# Fitting a nanobody to a helix-turn-helix protein

The surface this nanobody is modelled to cover is mostly helical, with a little loop at its margins, and it mixes charged, aromatic and greasy side chains. It belongs to an HTH cro/C1-type domain-containing protein from Rhodobacterales, and the sequence used may be just one domain of that protein.

Target: MSKKPHEETRLAKYIERRVLELKARKSQLQIAGEAGFPNANMVTMIKNGSSKLALDRVPSMARSLECDQAYLMGLA

Starting nanobody (VHH, 124 residues): QVQLVESGGGLVQAGGSLRLSCAASRRLSDIDAMAWFRQAPGKEREFVAKIDMSDGSTTYGDSVKGRFTISRDNAEYLVYLQMDSLKPEDTAVYYCAAIQLDYGYGYFGGPTYWGQGTQVTVSS

In silico complex, binder last:
């Protein structure tokens, strides 16, 4: 299989881990909604490395993933 | 551990300039990125600028791009934010952050260190 453009990035791996850590109490749809994305596909694409996380979305994404905004910005 | 102390804040008229400094308690040789954030009353903290400590590349939030410049000293003890063409909407407490992406050995979720902030007020 071909790798996605951002698949091995530290950001993609971190988001994948945070989604899994939250799974028992927060769905990926909820994460996408809290981050202001129109649908959960954007979280899937960032999580699997198919897309970047836009910098203007980092604050809302950090809030939805319940993680440090500066740390997430460092990864982005 | 690193302690960060911001300075250089104050009151300035719109169109003016300020230079903020962030002084580290030790050399920043193991820090992956340094960043500035700001928080205005009643708003969420927002990203301002980041400098990658490995290659010196810089990134800016859209609202400050072209007006603000992040830089560092050669000794890696100081990080600066030069703020030009200031606007009343730039009024905020400005925070310096040191970002360590891992502790080495592949660990994720490394520590982030925050300063206590310095007030910048831009009057019209």
């Amino acid at each position: 299989m071909s790798k996605k453009p951002h698949e091995e990035t530290r950001l993609a791996k971190y988001i994948e881990r945070r989604v899994l850590e939250l799974k028992a109490r927060k769905s990926q749809l909820q994460i996408a909604g809290e981050a202001g994305f129109p649908n959960a596909n954007m979280v899937t694409m960032i999580k699997n490395g198919s897309s970047k996380l836009a910098l203007d979305r980092v604050p809302s994404m950090a809030r939805s993933l319940e993680c440090d905004q500066a740390y997430l910005m460092g990864l982005a | 551990q690193v302690q960060l102390v911001e300075s250089g804040g104050g009151l300035v008229q719109a169109g003016g300039s300020l230079r903020l400094s962030c002084a580290a308690s030790r050399r920043l040789s193991d820090i992956d990125a340094m960043a500035w954030f700001r928080q205005a009353p009643g708003k969420e903290r927002e990203f301002v600028a980041k400098i990658d400590m490995s290659d010196g590349s810089t990134t800016y939030g859209d609202s400050v791009k072209g007006r603000f410049t992040i830089s560092r000293d050669n000794a890696e003890y100081l990080v600066y934010l030069q703020m030009d063409s200031l606007k009343p909407e730039d009024t905020a407490v400005y925070y310096c952050a040191a970002i360590q992406l891992d502790y080495g050995y592949g660990y994720f979720g490394g520590p982030t260190y925050w300063g206590q902030g310095t007030q910048v007020t831009v009057s019209s």

Nothing here is measured in a lab: the structures are predicted, and each effect is judged by how a computer model scores the interface. Residues are numbered sequentially along each chain, not by an antibody scheme.

Each candidate makes one substitution in the reference, meaning the best design so far. The first reference is the starting nanobody, which the model cannot place on the target with confidence.

## CDR1 and CDR3

What does A35G, which removes a methyl group in CDR1, do?

Result: Predicted binding is greatly improved, and this candidate becomes the reference. The nanobody now has a credible pose, with G35 just brushing target M73. So light a contact is unlikely to supply much attraction. More plausibly, losing the methyl makes room for the surfaces to meet.

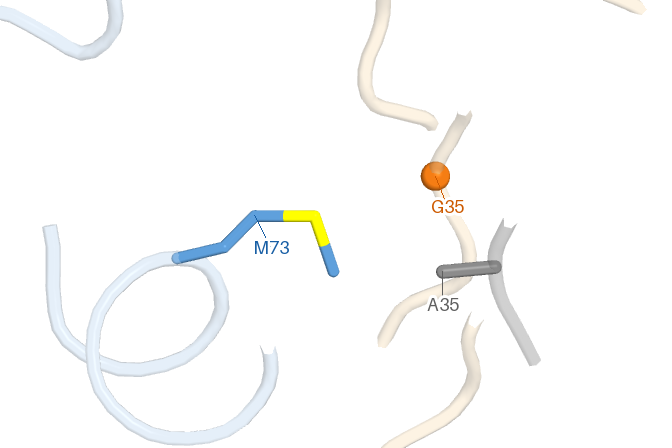
A35G beside target M73, with the old side chain in gray, the new one in orange and target residues in blue. Dashes in these pictures mark polar contacts in a single prediction; the text follows the consensus of the predictions, so the two can differ.

How does F108Q, an aromatic-to-polar swap in CDR3, fare?

Result: Predicted binding is about unchanged, so F108 stays. The phenyl ring lies against target K13, Y14 and R17, whereas glutamine only grazes R17 and Y71. The contacts do not explain why giving up that packing costs so little.

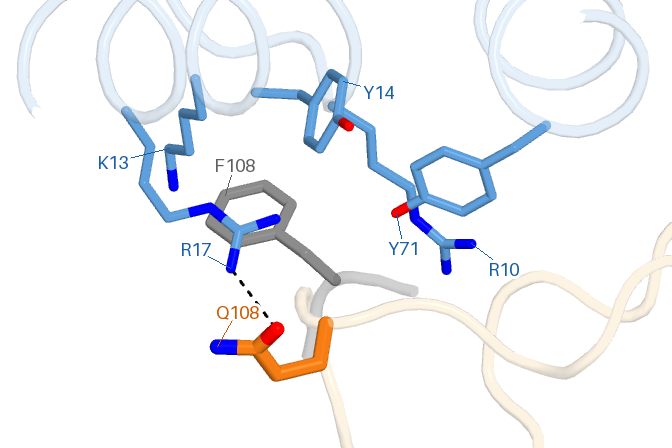
F108Q with target R10, K13, Y14, R17 and Y71.

What happens when P111K replaces a proline in CDR3?

Result: The modelled interface improves, and K111 is carried forward. Neither proline nor lysine holds a steady contact with the target. Nearby, though, the backbone hydrogen bond to target Y71 passes from binder G109 to F108. Removing proline's rigid ring may let the loop settle differently.

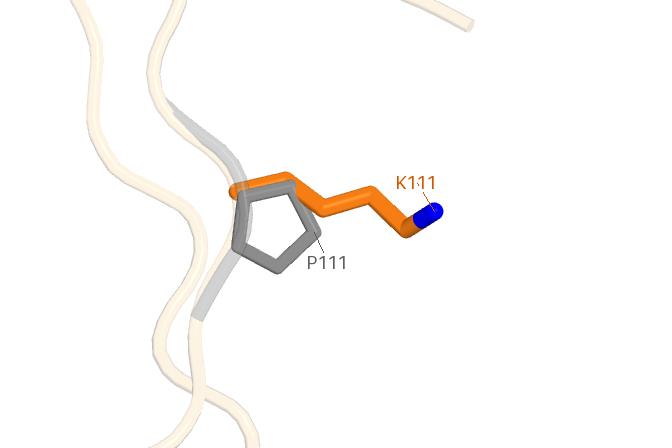
P111K, with no target residue close enough to draw.

Does Y107L, trading a CDR3 ring for a branched side chain, matter?

Result: The candidate is roughly level by the score, and Y107 is retained. Tyrosine rests against target R10, while leucine finds no lasting partner, and binder F108 loses its backbone hydrogen bond to target Y71. These losses would not have suggested a tie.

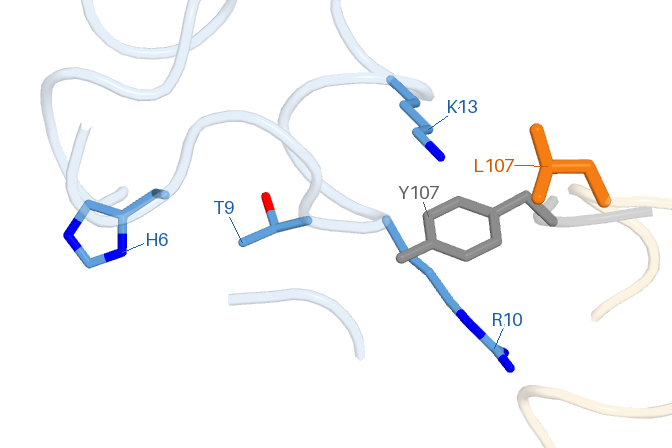
Y107L with target H6, T9, R10 and K13.

What about Y103P, which puts a proline into CDR3?

Result: Predicted binding hardly moves, and the reference stands. Proline gives up the tyrosine's contact with target R10, and binder F108 comes away from target K13 and Y14. However, binder D52 also stops sitting close to the like-charged target E7, so relief of that repulsion may offset the lost packing.

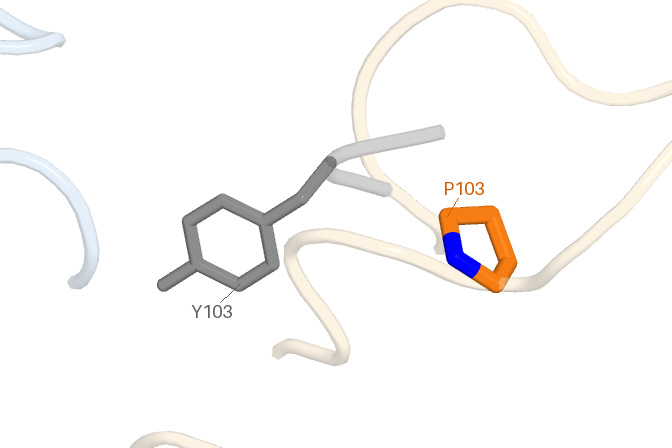
Y103P, with the old binder laid onto the new pose and no target residue near enough to show.

What comes of giving a CDR3 glycine a side chain with G110N?

Result: This candidate is superior by the score and takes over as the reference. Glycine only skims target Y71, but asparagine sits against it, and binder F108 gains contact with target R10. These additions seem to outweigh the loss of contacts between binder R45 and target Q69, and between binder L101 and target L75.

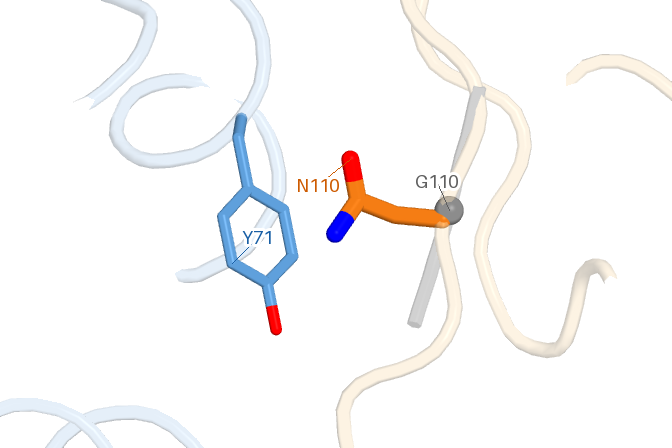
G110N next to target Y71.

## The bases of the binding loops

How does the interface respond to G35L, a large greasy side chain in CDR1?

Result: It deteriorates sharply in the model, so G35 remains. Leucine makes fuller contact with target M73 than glycine does, but the pose shifts. Binder F37 leaves target V58 and P59 for A70, and binder F47 loses target L55, although binder L101 reaches target L75. The leucine appears to act as a wedge, gaining a local contact while disturbing the framework's fit.

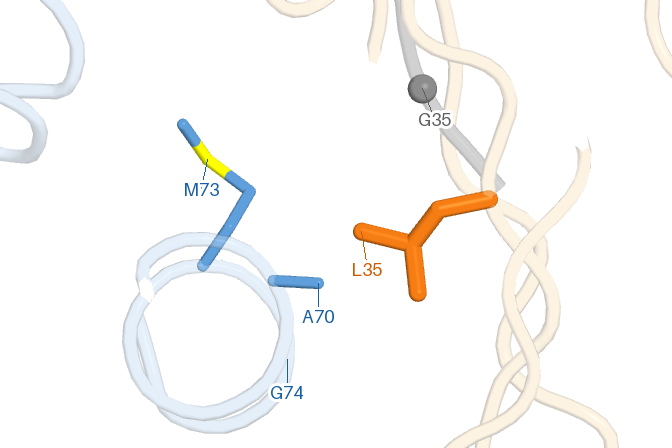
G35L among target A70, M73 and G74.

What follows from K50G, which strips a side chain from CDR2?

Result: Predicted binding is greatly reduced, and K50 is kept. The lysine lies along target L55 and M73 and hydrogen-bonds to the backbone of M73 and A76. With glycine, the model finds no reliable placement. Lysine probably suits this spot because it offers both a hydrocarbon stem for greasy neighbors and a charged tip for backbone carbonyls.

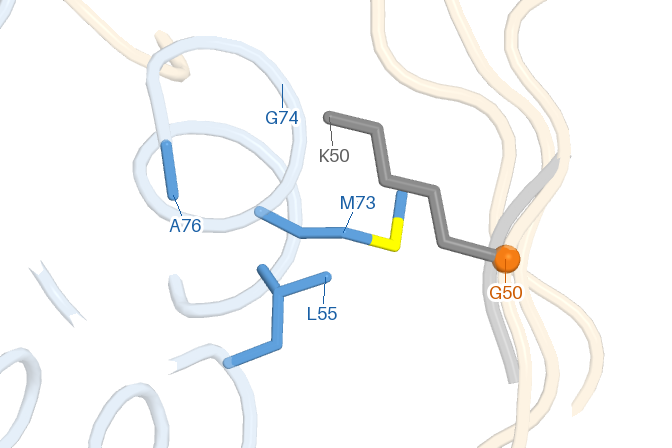
K50G laid onto the earlier design's pose, with target L55, M73, G74 and A76.

What is the effect of I99F, an aromatic ring at the start of CDR3?

Result: The candidate is far inferior by the score and is dropped. Isoleucine nestles against target Y71, but the phenylalanine version cannot be docked with confidence. Both residues are hydrophobic, so size or shape is the likely problem.

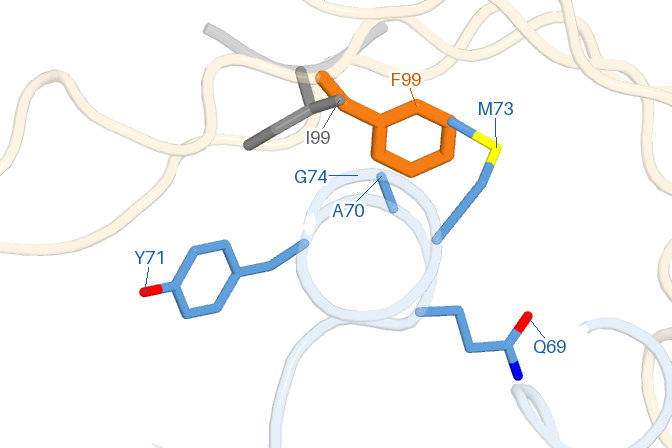
I99F superposed on the earlier design's pose, with target Q69, A70, Y71, M73 and G74.

## Along CDR3 and across to CDR1

Where does D102L, turning a CDR3 acid hydrophobic, lead?

Result: The modelled interface deteriorates badly, so D102 stays. Aspartate forms a salt bridge with target R10, while leucine has no stable contact. Binder Y107 and F108 also lose R10, and F108 loses target K13. A new contact between binder R45 and target Q69 does not compensate. The salt bridge may hold the arginine where the rings can reach it.

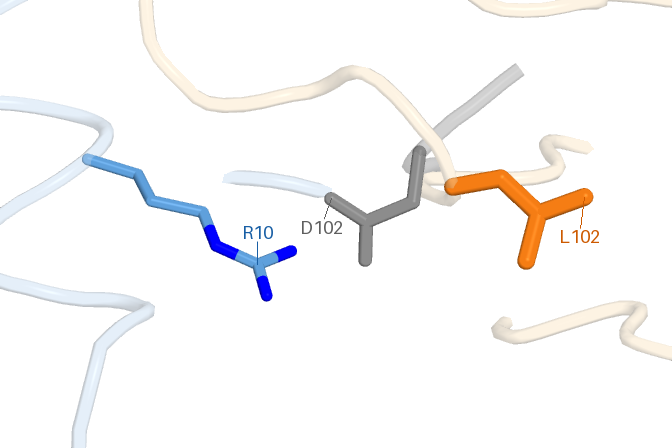
D102L near target R10.

And D102Q, which puts a neutral polar side chain there?

Result: Predicted binding is much reduced, and the reference is kept. Glutamine does not engage target R10. Binder Y107 lets go of target R10 and K13, and F108 of R10, even as binder N110 gains a hydrogen bond to target Y71. Polarity alone seems a poor stand-in for negative charge.

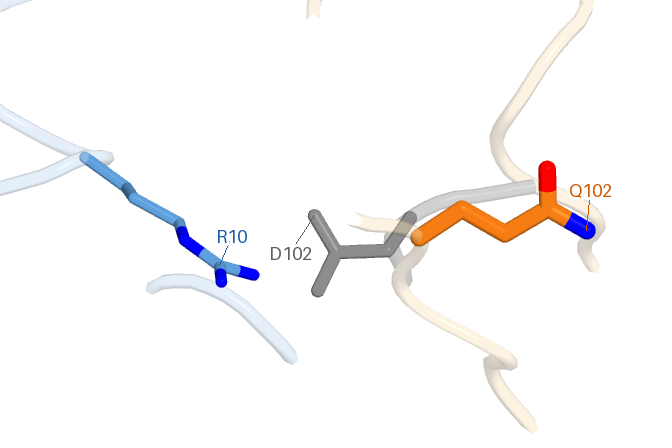
D102Q near target R10.

What does F108V, a smaller hydrophobic residue in CDR3, bring?

Result: By the score it is far inferior, and F108 is retained. In this reference, F108 spans target R10, K13, Y14 and R17, and its backbone hydrogen-bonds to target Y71. Valine sustains none of this, though binder L101 picks up target L75.

Since glutamine was tolerated earlier, a ring is not always required. Valine's short, branched shape may fit worse, or the position may matter more after P111K and G110N.

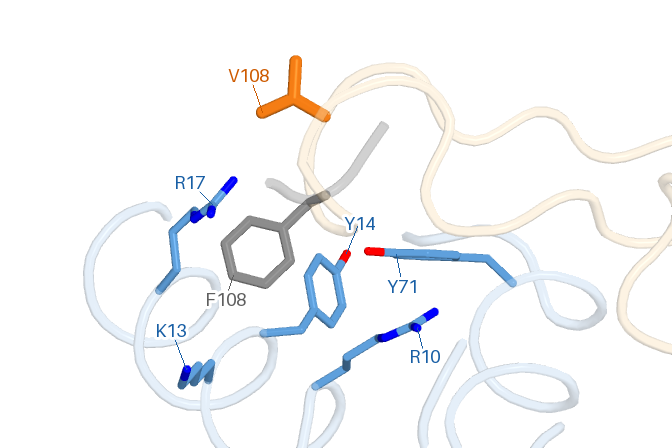
F108V with target R10, K13, Y14, R17 and Y71.

With CDR3 now altered, what does restoring the CDR1 alanine through G35A do?

Result: Predicted binding falls steeply, so glycine stays. Its light touch on target M73 gives way to a complex the model cannot place reliably. The CDR3 substitutions evidently do not make up for a methyl group here.

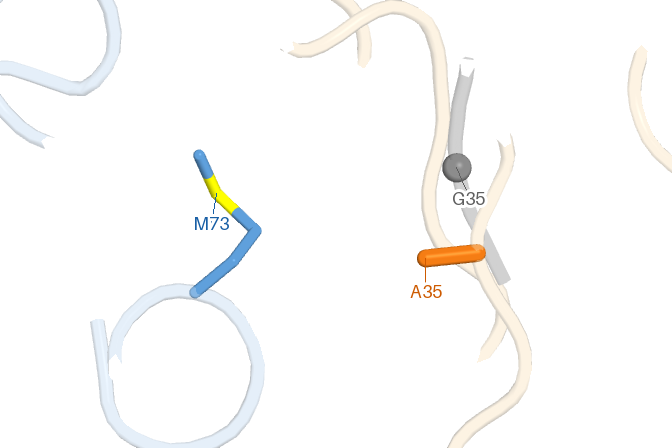
G35A beside target M73.

## The CDR2 loop

What happens when D55G removes an acid from CDR2?

Result: Predicted binding is essentially unchanged, and the substitution is not adopted. Binder position 55 has no persistent target contact with either residue, which fits the indifference.

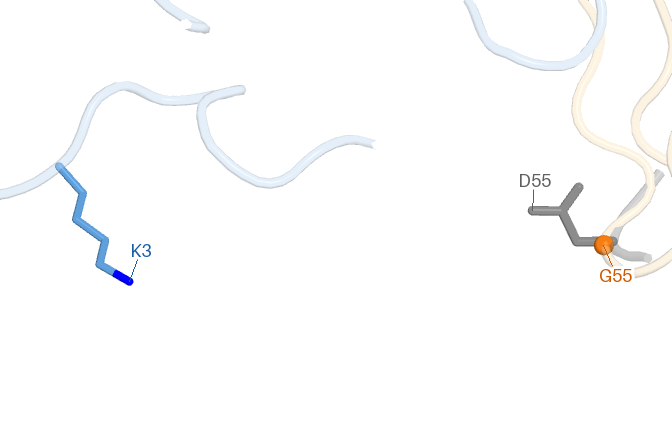
Binder D55G with target K3.

How does the neighboring polar swap, S54N, compare?

Result: It is about even with the reference by the score, so serine remains. Neither side chain keeps hold of the target, suggesting that this stretch of CDR2 lies outside the working interface.

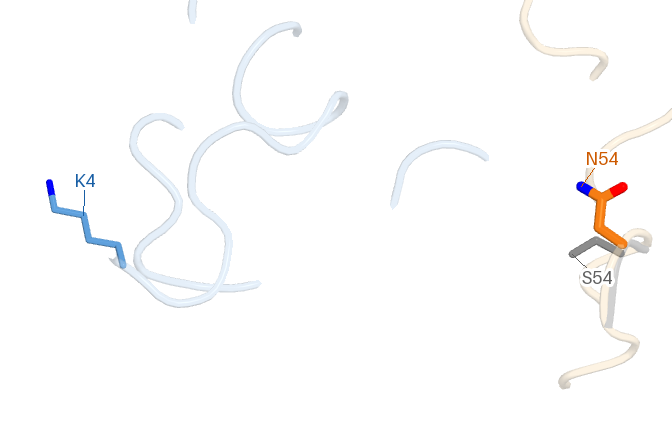
S54N with target K4.

## Across the three loops

What does a smaller ring in CDR3, Y107H, do?

Result: The modelled interface deteriorates, and Y107 is kept. Tyrosine here covers target H6, R10 and K13, whereas histidine makes no steady contact. Binder F108 also loses target R10, while binder L101 gains target G74 and L75. Leucine was tolerated when tyrosine touched only R10, so there may now be more to lose, though the substitutions also differ in chemistry.

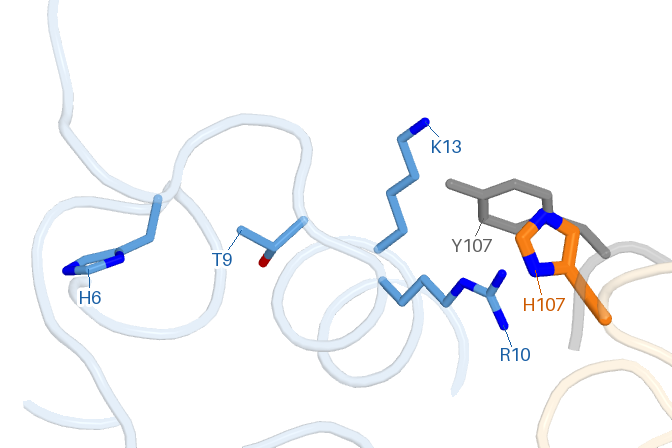
Y107H with target H6, T9, R10 and K13.

How does G35D, an acid in CDR1, turn out?

Result: The candidate is far inferior by the score and is set aside. Where glycine grazes target M73, aspartate leaves the model without a convincing pose. Burying a charge beside methionine could be costly, but the alanine and leucine results suggest that bulk alone is enough to cause trouble.

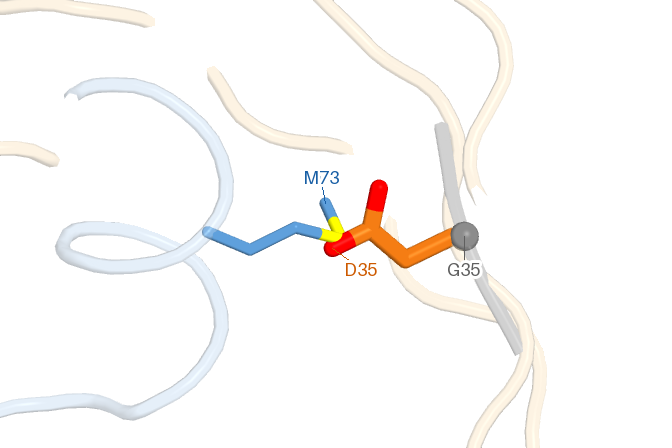
G35D laid onto the earlier design's pose, beside target M73.

What about the compact, branched side chain of D102V in CDR3?

Result: Predicted binding is heavily reduced, and aspartate stays. The salt bridge to target R10 disappears, and binder F108 loses target R10, K13 and Y14. Binder R45 and I99 gain contact with target Q69 and G74 respectively, and binder N110 hydrogen-bonds to target Y71, without rescuing the design. As with leucine and glutamine, the missing charge is the likely cause.

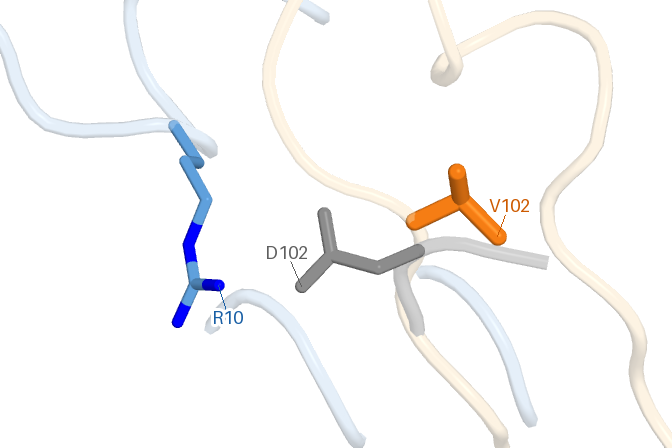
D102V near target R10.

What does T59L, a greasier side chain in CDR2, change?

Result: The modelled interface deteriorates markedly, so T59 is kept. Both threonine and leucine sit against target L55, and binder Y107 loses target R10 elsewhere in the interface. The local contacts do not account for so large a drop.

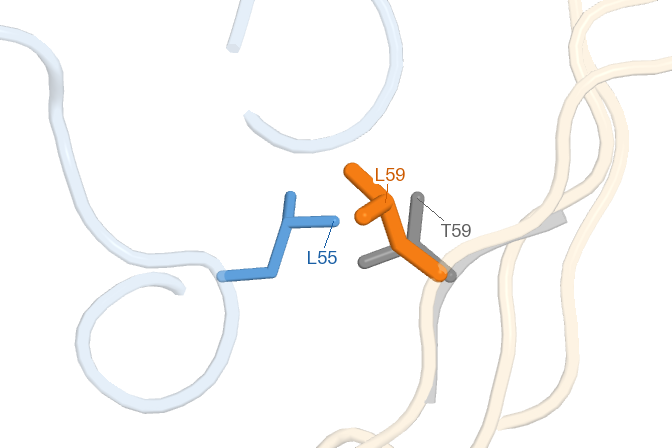
Binder T59L against target L55.

## What this target wants

The best design carries A35G, P111K and G110N. It is far superior to the start by the score, and its interface is predicted with confidence.

Final nanobody: QVQLVESGGGLVQAGGSLRLSCAASRRLSDIDAMGWFRQAPGKEREFVAKIDMSDGSTTYGDSVKGRFTISRDNAEYLVYLQMDSLKPEDTAVYYCAAIQLDYGYGYFGNKTYWGQGTQVTVSS

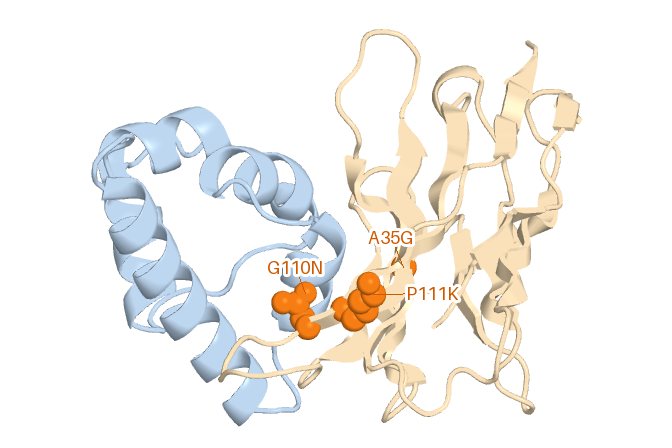
The whole final complex, with the target in pale blue, the binder in pale orange and the side chains that differ from the start as orange spheres.

The predictions favor a close fit around target M73 and its hydrophobic neighbors L55, V58 and P59. Binder framework residues F37 and F47 cover this patch, and K50 adds packing and hydrogen bonds to the target backbone. Binder position 35 is best left as glycine, and position 59 does better with threonine than leucine.

At target R10, they favor an acid at binder position 102, with Y107 and F108 lying across the surrounding helix. The evidence for the acid is consistent, while that for the rings is mixed, since each could be replaced without a clear penalty in an earlier reference.

Around target Y71, the favored arrangement is isoleucine at binder position 99, asparagine at 110 and lysine in place of proline at 111, which seems to act indirectly. Binder L101 and T112 also meet Y71, binder T112 and W114 hydrogen-bond to target D68, and binder E44 forms a salt bridge with target R63. These supporting positions, like F37 and F47, are untested by substitution.

The predictions argue against adding a side chain at binder position 35, putting phenylalanine at 99, removing the lysine at 50 or the charge at 102, and placing histidine at 107 or valine at 108. Binder positions 54, 55 and 103 appear more forgiving, at least for the substitutions tried.